A minibinder against an ExbD/TolR family protein from Moraxella atlantae

The surface covered by the binder took in one face of a target helix, the loop leading into it, and the edge of a nearby strand. The target was an ExbD/TolR family protein from Moraxella atlantae, possibly a single domain of it, and the binder was a helical protein of 93 residues. All structures and binding effects here were computed, not measured.

Target sequence: MQISIDKNGQLFWDDTAITFAELDTRFAEQGRLAEPPTIQLCADQDSRYDTVAQVLATASQNQLTKIAFVNDL

Starting binder sequence: SVEEGKKVEKALERVMKVLEEGIKKASGEEKQMYKNALNMAQLLDRHVKEGSPLAMLAIRIFAEIMENQVEDPELKKAFKELRKKAKKFLEEN

Predicted complex (target, then binder):
Amino acid sequence: MQISIDKNGQLFWDDTAITFAELDTRFAEQGRLAEPPTIQLCADQDSRYDTVAQVLATASQNQLTKIAFVNDL
Amino acid sequence: SVEEGKKVEKALERVMKVLEEGIKKASGEEKQMYKNALNMAQLLDRHVKEGSPLAMLAIRIFAEIMENQVEDPELKKAFKELRKKAKKFLEEN
């Protein structure tokens, strides 16, 4: 799956807008899997940095350690 | 502290320099991974001087992820040092 962050801090799970609270819930579910997935984090130079930082923190808190950084898919 | 923040800045600059040199030598998926990592490092670098705990936490996590992904010894060392400096900043602030 892909997490995208725009310049206004809007989160997308693949192509669907989500809230940060929903992101946290979904990350917790993914972190409990026997083989947690690789998270593709799409954040370019225009992405709002505090949202990028919060996403990284939430992934780490939920033991999602396989993150691939991407610019453009 | 200011001094610990500057150590993080220097470590991040080192990471970006090693990534830039690695990009010149790499090909395929490795080259793309280094370019993507450099993009993230540049984004974080614009905010490292603010010295905020949130920026330093993001830097630590970024370095930790990349340390485990890169196989090049020089890059792995650069990310490891970045992780350690950011961790020390966070422990003391």
């Amino acid at each position: 799956m892909q997490i995208s962050i725009d310049k206004n801090g809007q989160l997308f799970w693949d192509d669907t807008a989500i809230t940060f609270a929903e992101l946290d819930t979904r990350f917790a579910e993914q972190g409990r899997l026997a083989e947690p997935p690789t998270i593709q984090l799409c954040a370019d130079q225009d992405s709002r940095y505090d949202t990028v930082a919060q996403v990284l923190a939430t992934a780490s808190q939920n033991q999602l350690t396989k993150i691939a950084f991407v610019n453009d898919l | 502290s200011v001094e610990e923040g500057k150590k993080v800045e220097k470590a991040l600059e080192r990471v970006m320099k090693v990534l830039e040199e690695g990009i010149k030598k790499a090909s395929g998926e490795e080259k793309q991974m280094y370019k993507n990592a450099l993009n993230m490092a540049q984004l974080l670098d614009r905010h490292v001087k603010e010295g905020s705990p949130l920026a330093m936490l993001a830097i630590r996590i970024f370095a930790e992820i990349m340390e485990n992904q890169v196989e090049d010894p020089e890059l792995k060392k650069a990310f490891k040092e970045l992780r350690k400096k950011a961790k020390k900043f966070l422990e003391e602030n």

At the start, the binder's second helix lay along target Q45, Y49, V52 and F69 to N71. Its third helix ran from target Y49 to S60 and also reached I67 and F69. Each trial applied script-chosen binder mutations to the working design, the best one up to that point.

Trial 1 made L43->I/E50->D/A55->V/I61->N. Binder L43 and A55 had rested on target Y49, I61 had covered L56, A57 and S60, and E50 had no steady partner. In this binder, the mutations reduced predicted binding. I43 shifted to target A43, D44 and Q45, V55 stayed on Y49, and binder D50 grazed that ring. N61 only brushed target L56 and A57, so placing an amide on this nonpolar patch may have contributed.

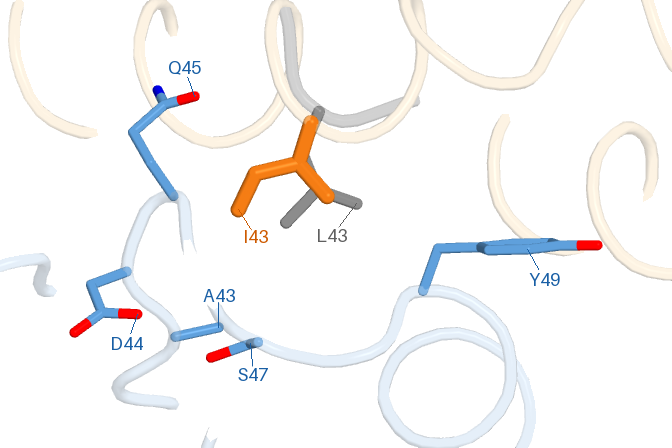
Binder L43->I near target Q45 and Y49, with the old side chain gray, the new one orange and target residues blue. These views use one predicted model apiece and draw its polar contacts as dashes; the description keeps to bonds found in a majority of the models.

Trial 2 made N36->I/N39->Q/L43->E/L54->I. Binder N36 had hydrogen-bonded to the target F69 backbone, and N39 to A43, Q45 and N71. Binder L43 had touched target Y49, and L54 had touched D50 and A53. In silico, affinity fell far below that of the working design. No reliable complex emerged, possibly because the mutations disturbed hydrogen bonds and put a charge against an aromatic ring.

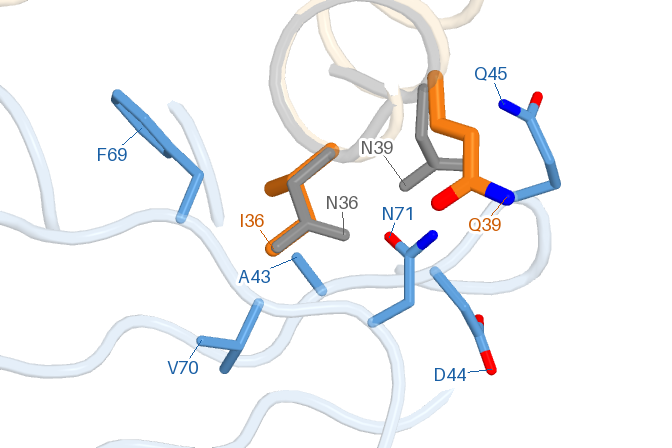
Binder N39->Q/N36->I, overlaid on the earlier pose, near target Q45, F69 and N71.

Trial 3 made M40->V/Q42->T/S52->E/A58->L. Binder M40 had lain against target V52 and F69, A58 had met A53, Q42 had skimmed Q45, and S52 had no lasting contact. The bottom line was much poorer predicted binding, with no dependable placement. Valine may have been too short for its site, or leucine too large for the gap opposite target A53.

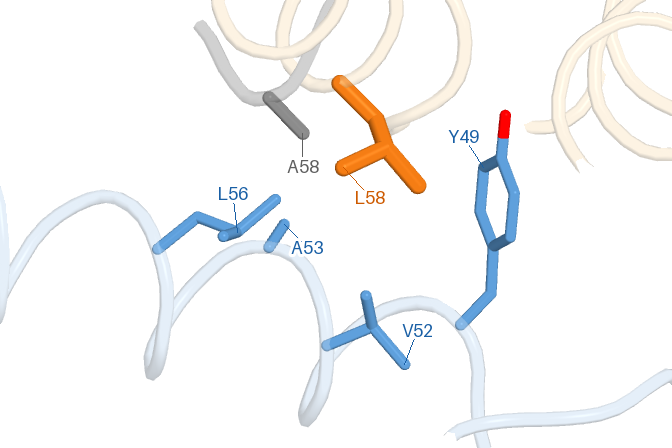
Binder A58->L near target V52, A53 and L56.

Trial 4 made M40->F/L43->Y, changing the binder residue on target V52 and F69 and one of those on Y49. Carrying both, the modelled complex appeared more stable, and this became the working design. F40 reached target L41, V52, L56 and F69. Y43 lay against target Q45, S47, Y49 and V52 and hydrogen-bonded to the S47 and Y49 backbone. The rings probably filled the interface more completely, though their separate effects were not resolved.

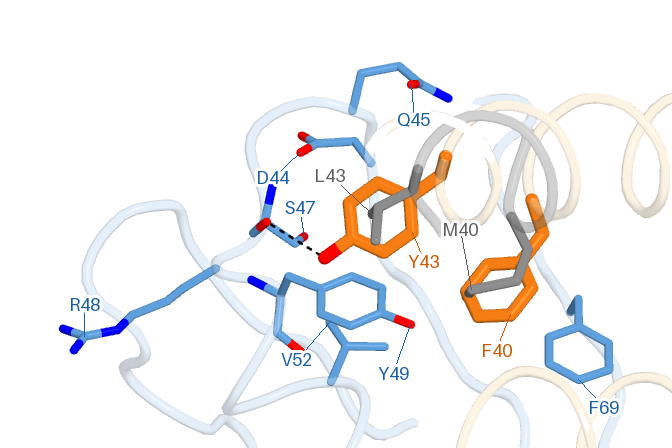
Binder L43->Y/M40->F near target S47, Y49, V52 and F69.

Trial 5 made N36->K/Y43->M/A55->S/F62->P. Binder N36 and F62 had engaged target F69, A55 had met Y49, and Y43 had bonded to the S47 and Y49 backbone. The mutations sharply reduced predicted binding, leaving the pose uncertain. Proline could have disrupted the third helix, and methionine lacked tyrosine's hydrogen-bonding hydroxyl.

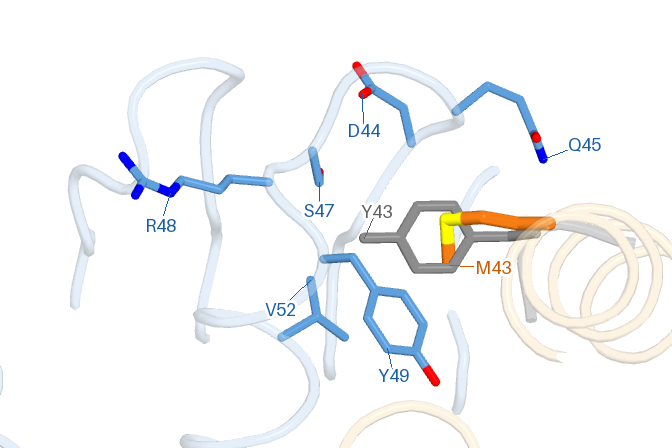
Binder Y43->M, overlaid on the earlier pose, near target S47, Y49 and V52.

Trial 6 made R46->H/H47->F/L57->W/M66->W. Binder R46 had hydrogen-bonded to target Q45, H47 had touched Y49, L57 had grazed A57, and M66 had touched F69. Computed affinity declined steeply relative to the working design. The variant found no convincing position, perhaps because the tryptophans crowded the interface or histidine lacked arginine's reach.

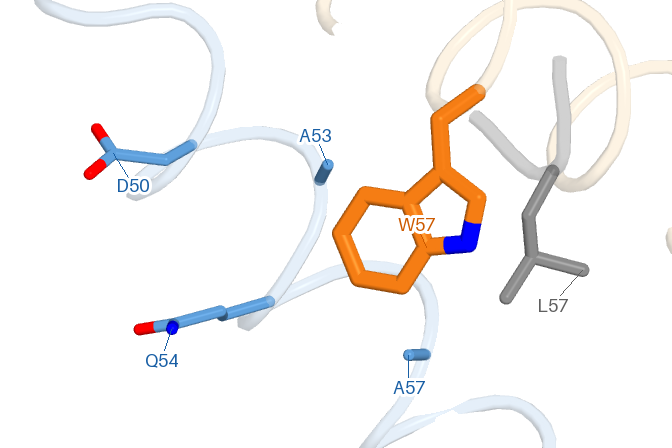
Binder L57->W near target A53, Q54 and A57.

Trial 7 made N39->R/Y43->A. Binder N39 had bonded to target Q45 and touched N71, while Y43 had spanned Q45 to V52. The upshot was far poorer predicted binding. R39 kept only the target N71 contact, binder A43 kept only Y49, and binder A55 lost Y49. Removing the tyrosine likely left a gap as well as unpaired backbone groups.

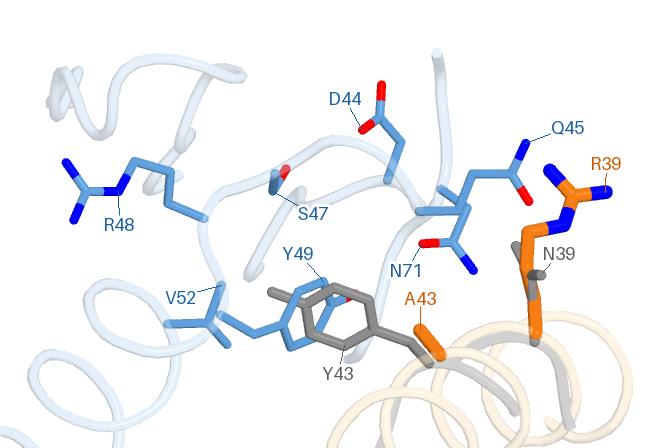
Binder Y43->A/N39->R near target Q45, Y49 and N71.

Trial 8 made Y43->D/Q69->N. Both binder residues had hydrogen-bonded to the target backbone, Y43 at S47 and Y49, and Q69 at I67. With these mutations, the modelled complex appeared much less stable and had no trustworthy geometry. Both replacements were shorter and may have fallen short of their partners, and aspartate brought a charge to a partly nonpolar site.

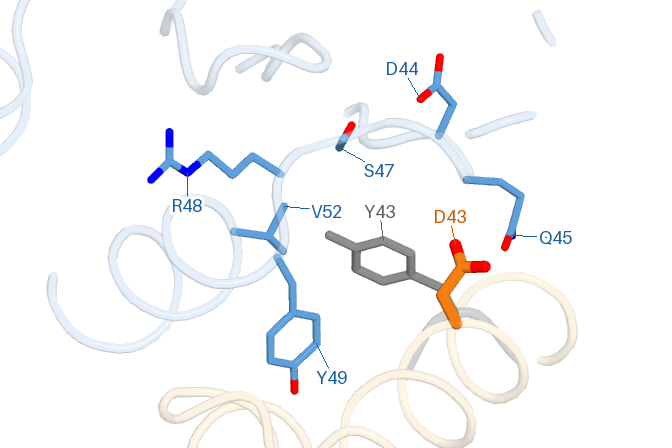
Binder Y43->D, overlaid on the earlier pose, near target S47, Y49 and V52.

Trial 9 made A58->S/I61->Y. Binder A58 had faced target A53, and I61 had covered L56, A57 and S60. In this binder, the pair lowered predicted binding. S58 hydrogen-bonded to target Y49 and Y61 kept isoleucine's partners, but binder L44 lost Y49 and R46 lost a bond to Q45. These shifts suggested a less comfortable fit, without clearly explaining the result.

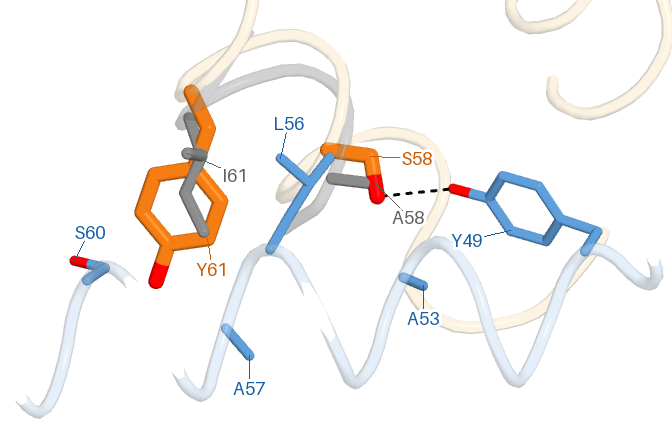
Binder I61->Y/A58->S near target Y49, A53, L56 and A57.

Trial 10 made N36->V/I61->S. Binder N36 had bonded to the target F69 backbone, and I61 had lain on the target helix. In silico, affinity dropped far below that of the working design. V36 touched target F69 and N71 without the hydrogen bond, and S61 reached only L56. Losing that bond, the nonpolar cover on the helix, or both was the likely cost.

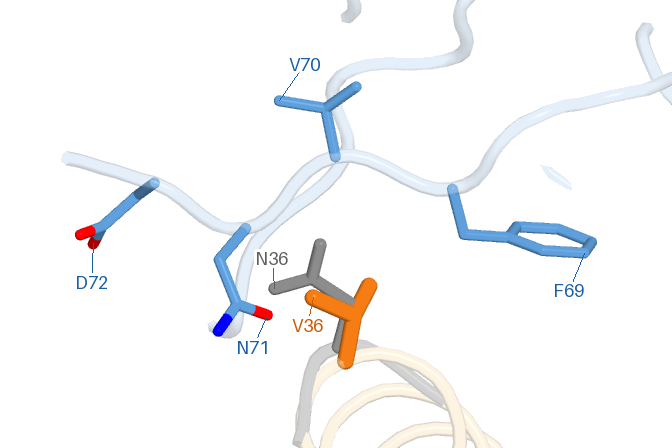
Binder N36->V near target F69, V70 and N71.

Trial 11 made L54->H/F62->I. Binder L54 had touched target D50, A53 and Q54, and F62 had lain against F69. The net prediction was much poorer binding, with no well-defined complex. Isoleucine removed an aromatic pairing with target F69, although histidine may also have fitted badly.

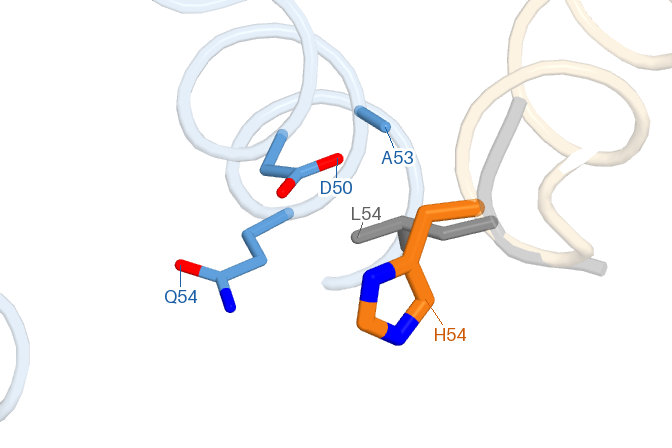
Binder L54->H near target D50, A53 and Q54.

Trial 12 made N39->Y/Y43->L, at the binder residues that had bonded to target Q45 and to the S47 and Y49 backbone, respectively. Carrying these, the modelled complex appeared far less stable. Y39 touched target Q45 and N71, and L43 touched A43 and Q45, neither with hydrogen bonds. A new salt bridge between binder R46 and target D46 apparently could not compensate.

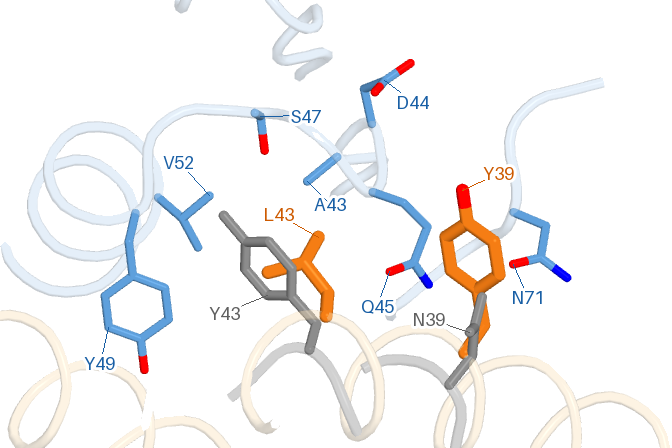
Binder Y43->L/N39->Y near target Q45, S47, Y49 and N71.

Trial 13 made L44->Y/F62->I. Binder L44 had touched target Y49, and F62 had touched F69. The mutations greatly reduced predicted binding, and no pose was credible. Sharing F62->I with trial 11 cast suspicion on the loss of that ring, but the mutation was never tested alone.

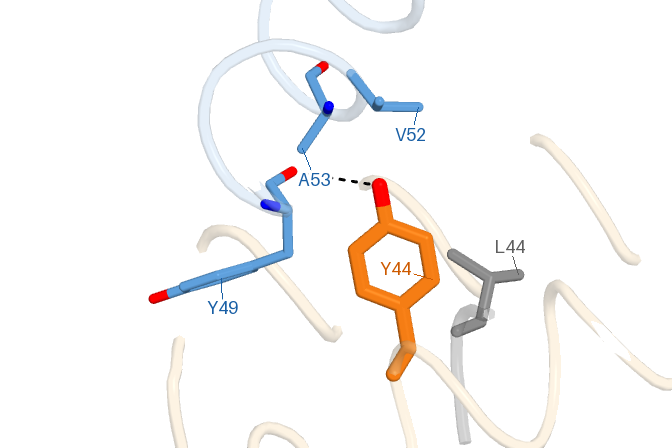
Binder L44->Y near target Y49, V52 and A53.

Trial 14 made F40->M/Y43->R/I61->Q/Q69->E. Binder F40 and Y43 had flanked target V52, I61 had covered L56 and A57, and Q69 had bonded to the I67 backbone. Computed affinity was far lower than for the working design, and the placement was unreliable. Losing both rings while adding charges and an amide probably suited this largely nonpolar surface poorly.

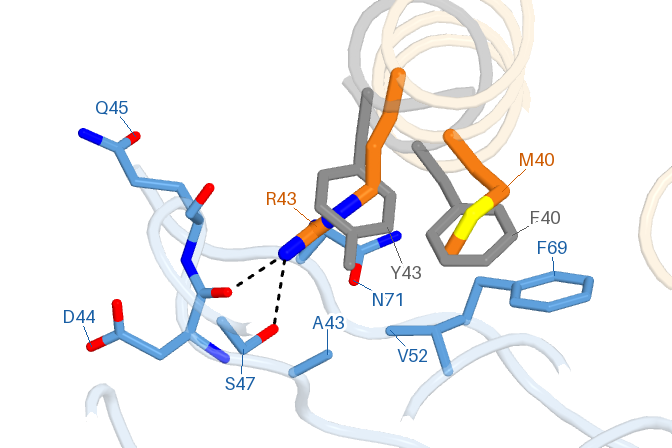
Binder Y43->R/F40->M near target Q45, V52 and F69.

Trial 15 made N39->K/E50->D/A55->L/I61->L. Binder N39 had engaged target Q45 and N71, A55 had met Y49, I61 had covered L56, A57 and S60, and E50 had been free. The bottom line was improved predicted binding, and this became the working design. K39 traded the Q45 bonds for a salt bridge with target D72. Binder D50 hydrogen-bonded to target Y49, L55 rested against it, and L61 kept L56 and A57 covered. Closer enclosure of Y49 may have helped, although E50->D had not been enough in trial 1.

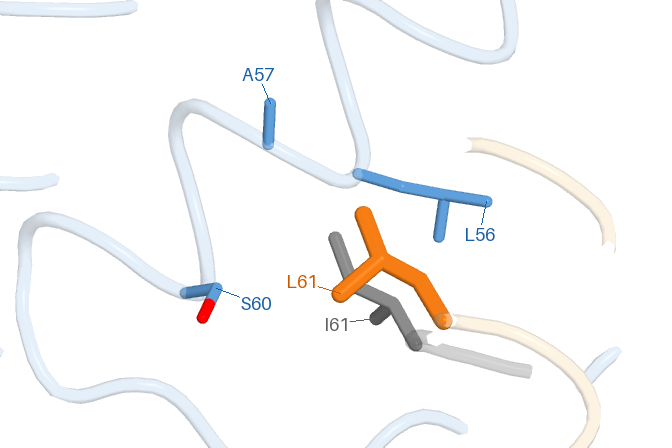
Binder I61->L near target L56, A57 and S60.

Trial 16 made D45->Y/L54->S. Binder D45 had no steady partner, and L54 had touched target D50 and A53. With both mutations, the modelled complex appeared more stable, and they were kept. Y45 stayed clear of the target and S54 touched only target D50, while binder D50 and S52 each gained an interaction with target Y49. The smaller serine may have let this region settle, but the contacts offered no firm explanation.

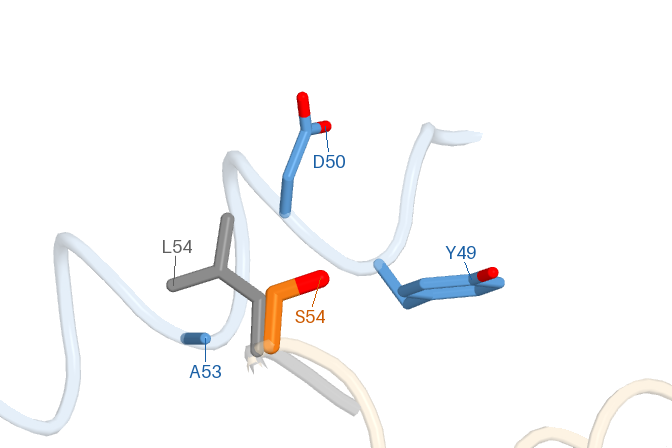
Binder L54->S near target Y49, D50 and A53.

The best design overall came from trial 16 and carried N39->K/M40->F/L43->Y/D45->Y/E50->D/L54->S/A55->L/I61->L. It was predicted to bind far better than the start, with a confidently modelled interface, although the salt bridge from binder K39 did not persist.

Final binder sequence: SVEEGKKVEKALERVMKVLEEGIKKASGEEKQMYKNALKFAQYLYRHVKDGSPSLMLAIRLFAEIMENQVEDPELKKAFKELRKKAKKFLEEN

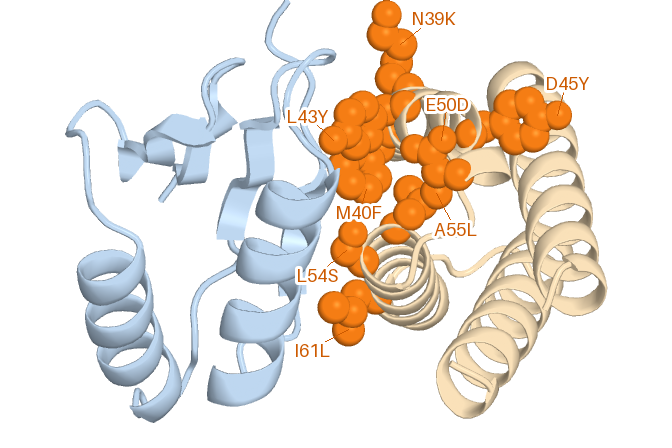
The final complex, with the target pale blue, the binder pale orange and side chains that differ from the start as orange spheres.

The predictions favored a binder built around target Y49 and F69. Binder Y43 paired a ring with hydrogen bonds to the target backbone at Y49 and S47, while H47, D50, S52 and L55 surrounded Y49. Target F69 suited large nonpolar side chains, supplied by binder F40, F62, I65 and M66. Along the target helix, the favored designs kept a small residue at binder position 58 and leucine or isoleucine at 61. Hydrogen bonds from binder N36 and Q69 to the strand backbone, and from R46 to target Q45, held the edges.

The predictions argued against replacing binder Y43, removing the ring at 40 or 62, putting a polar side chain at 61, or giving up the backbone bonds at 36 and 69. Because every trial combined mutations, these preferences remained inferences about individual positions.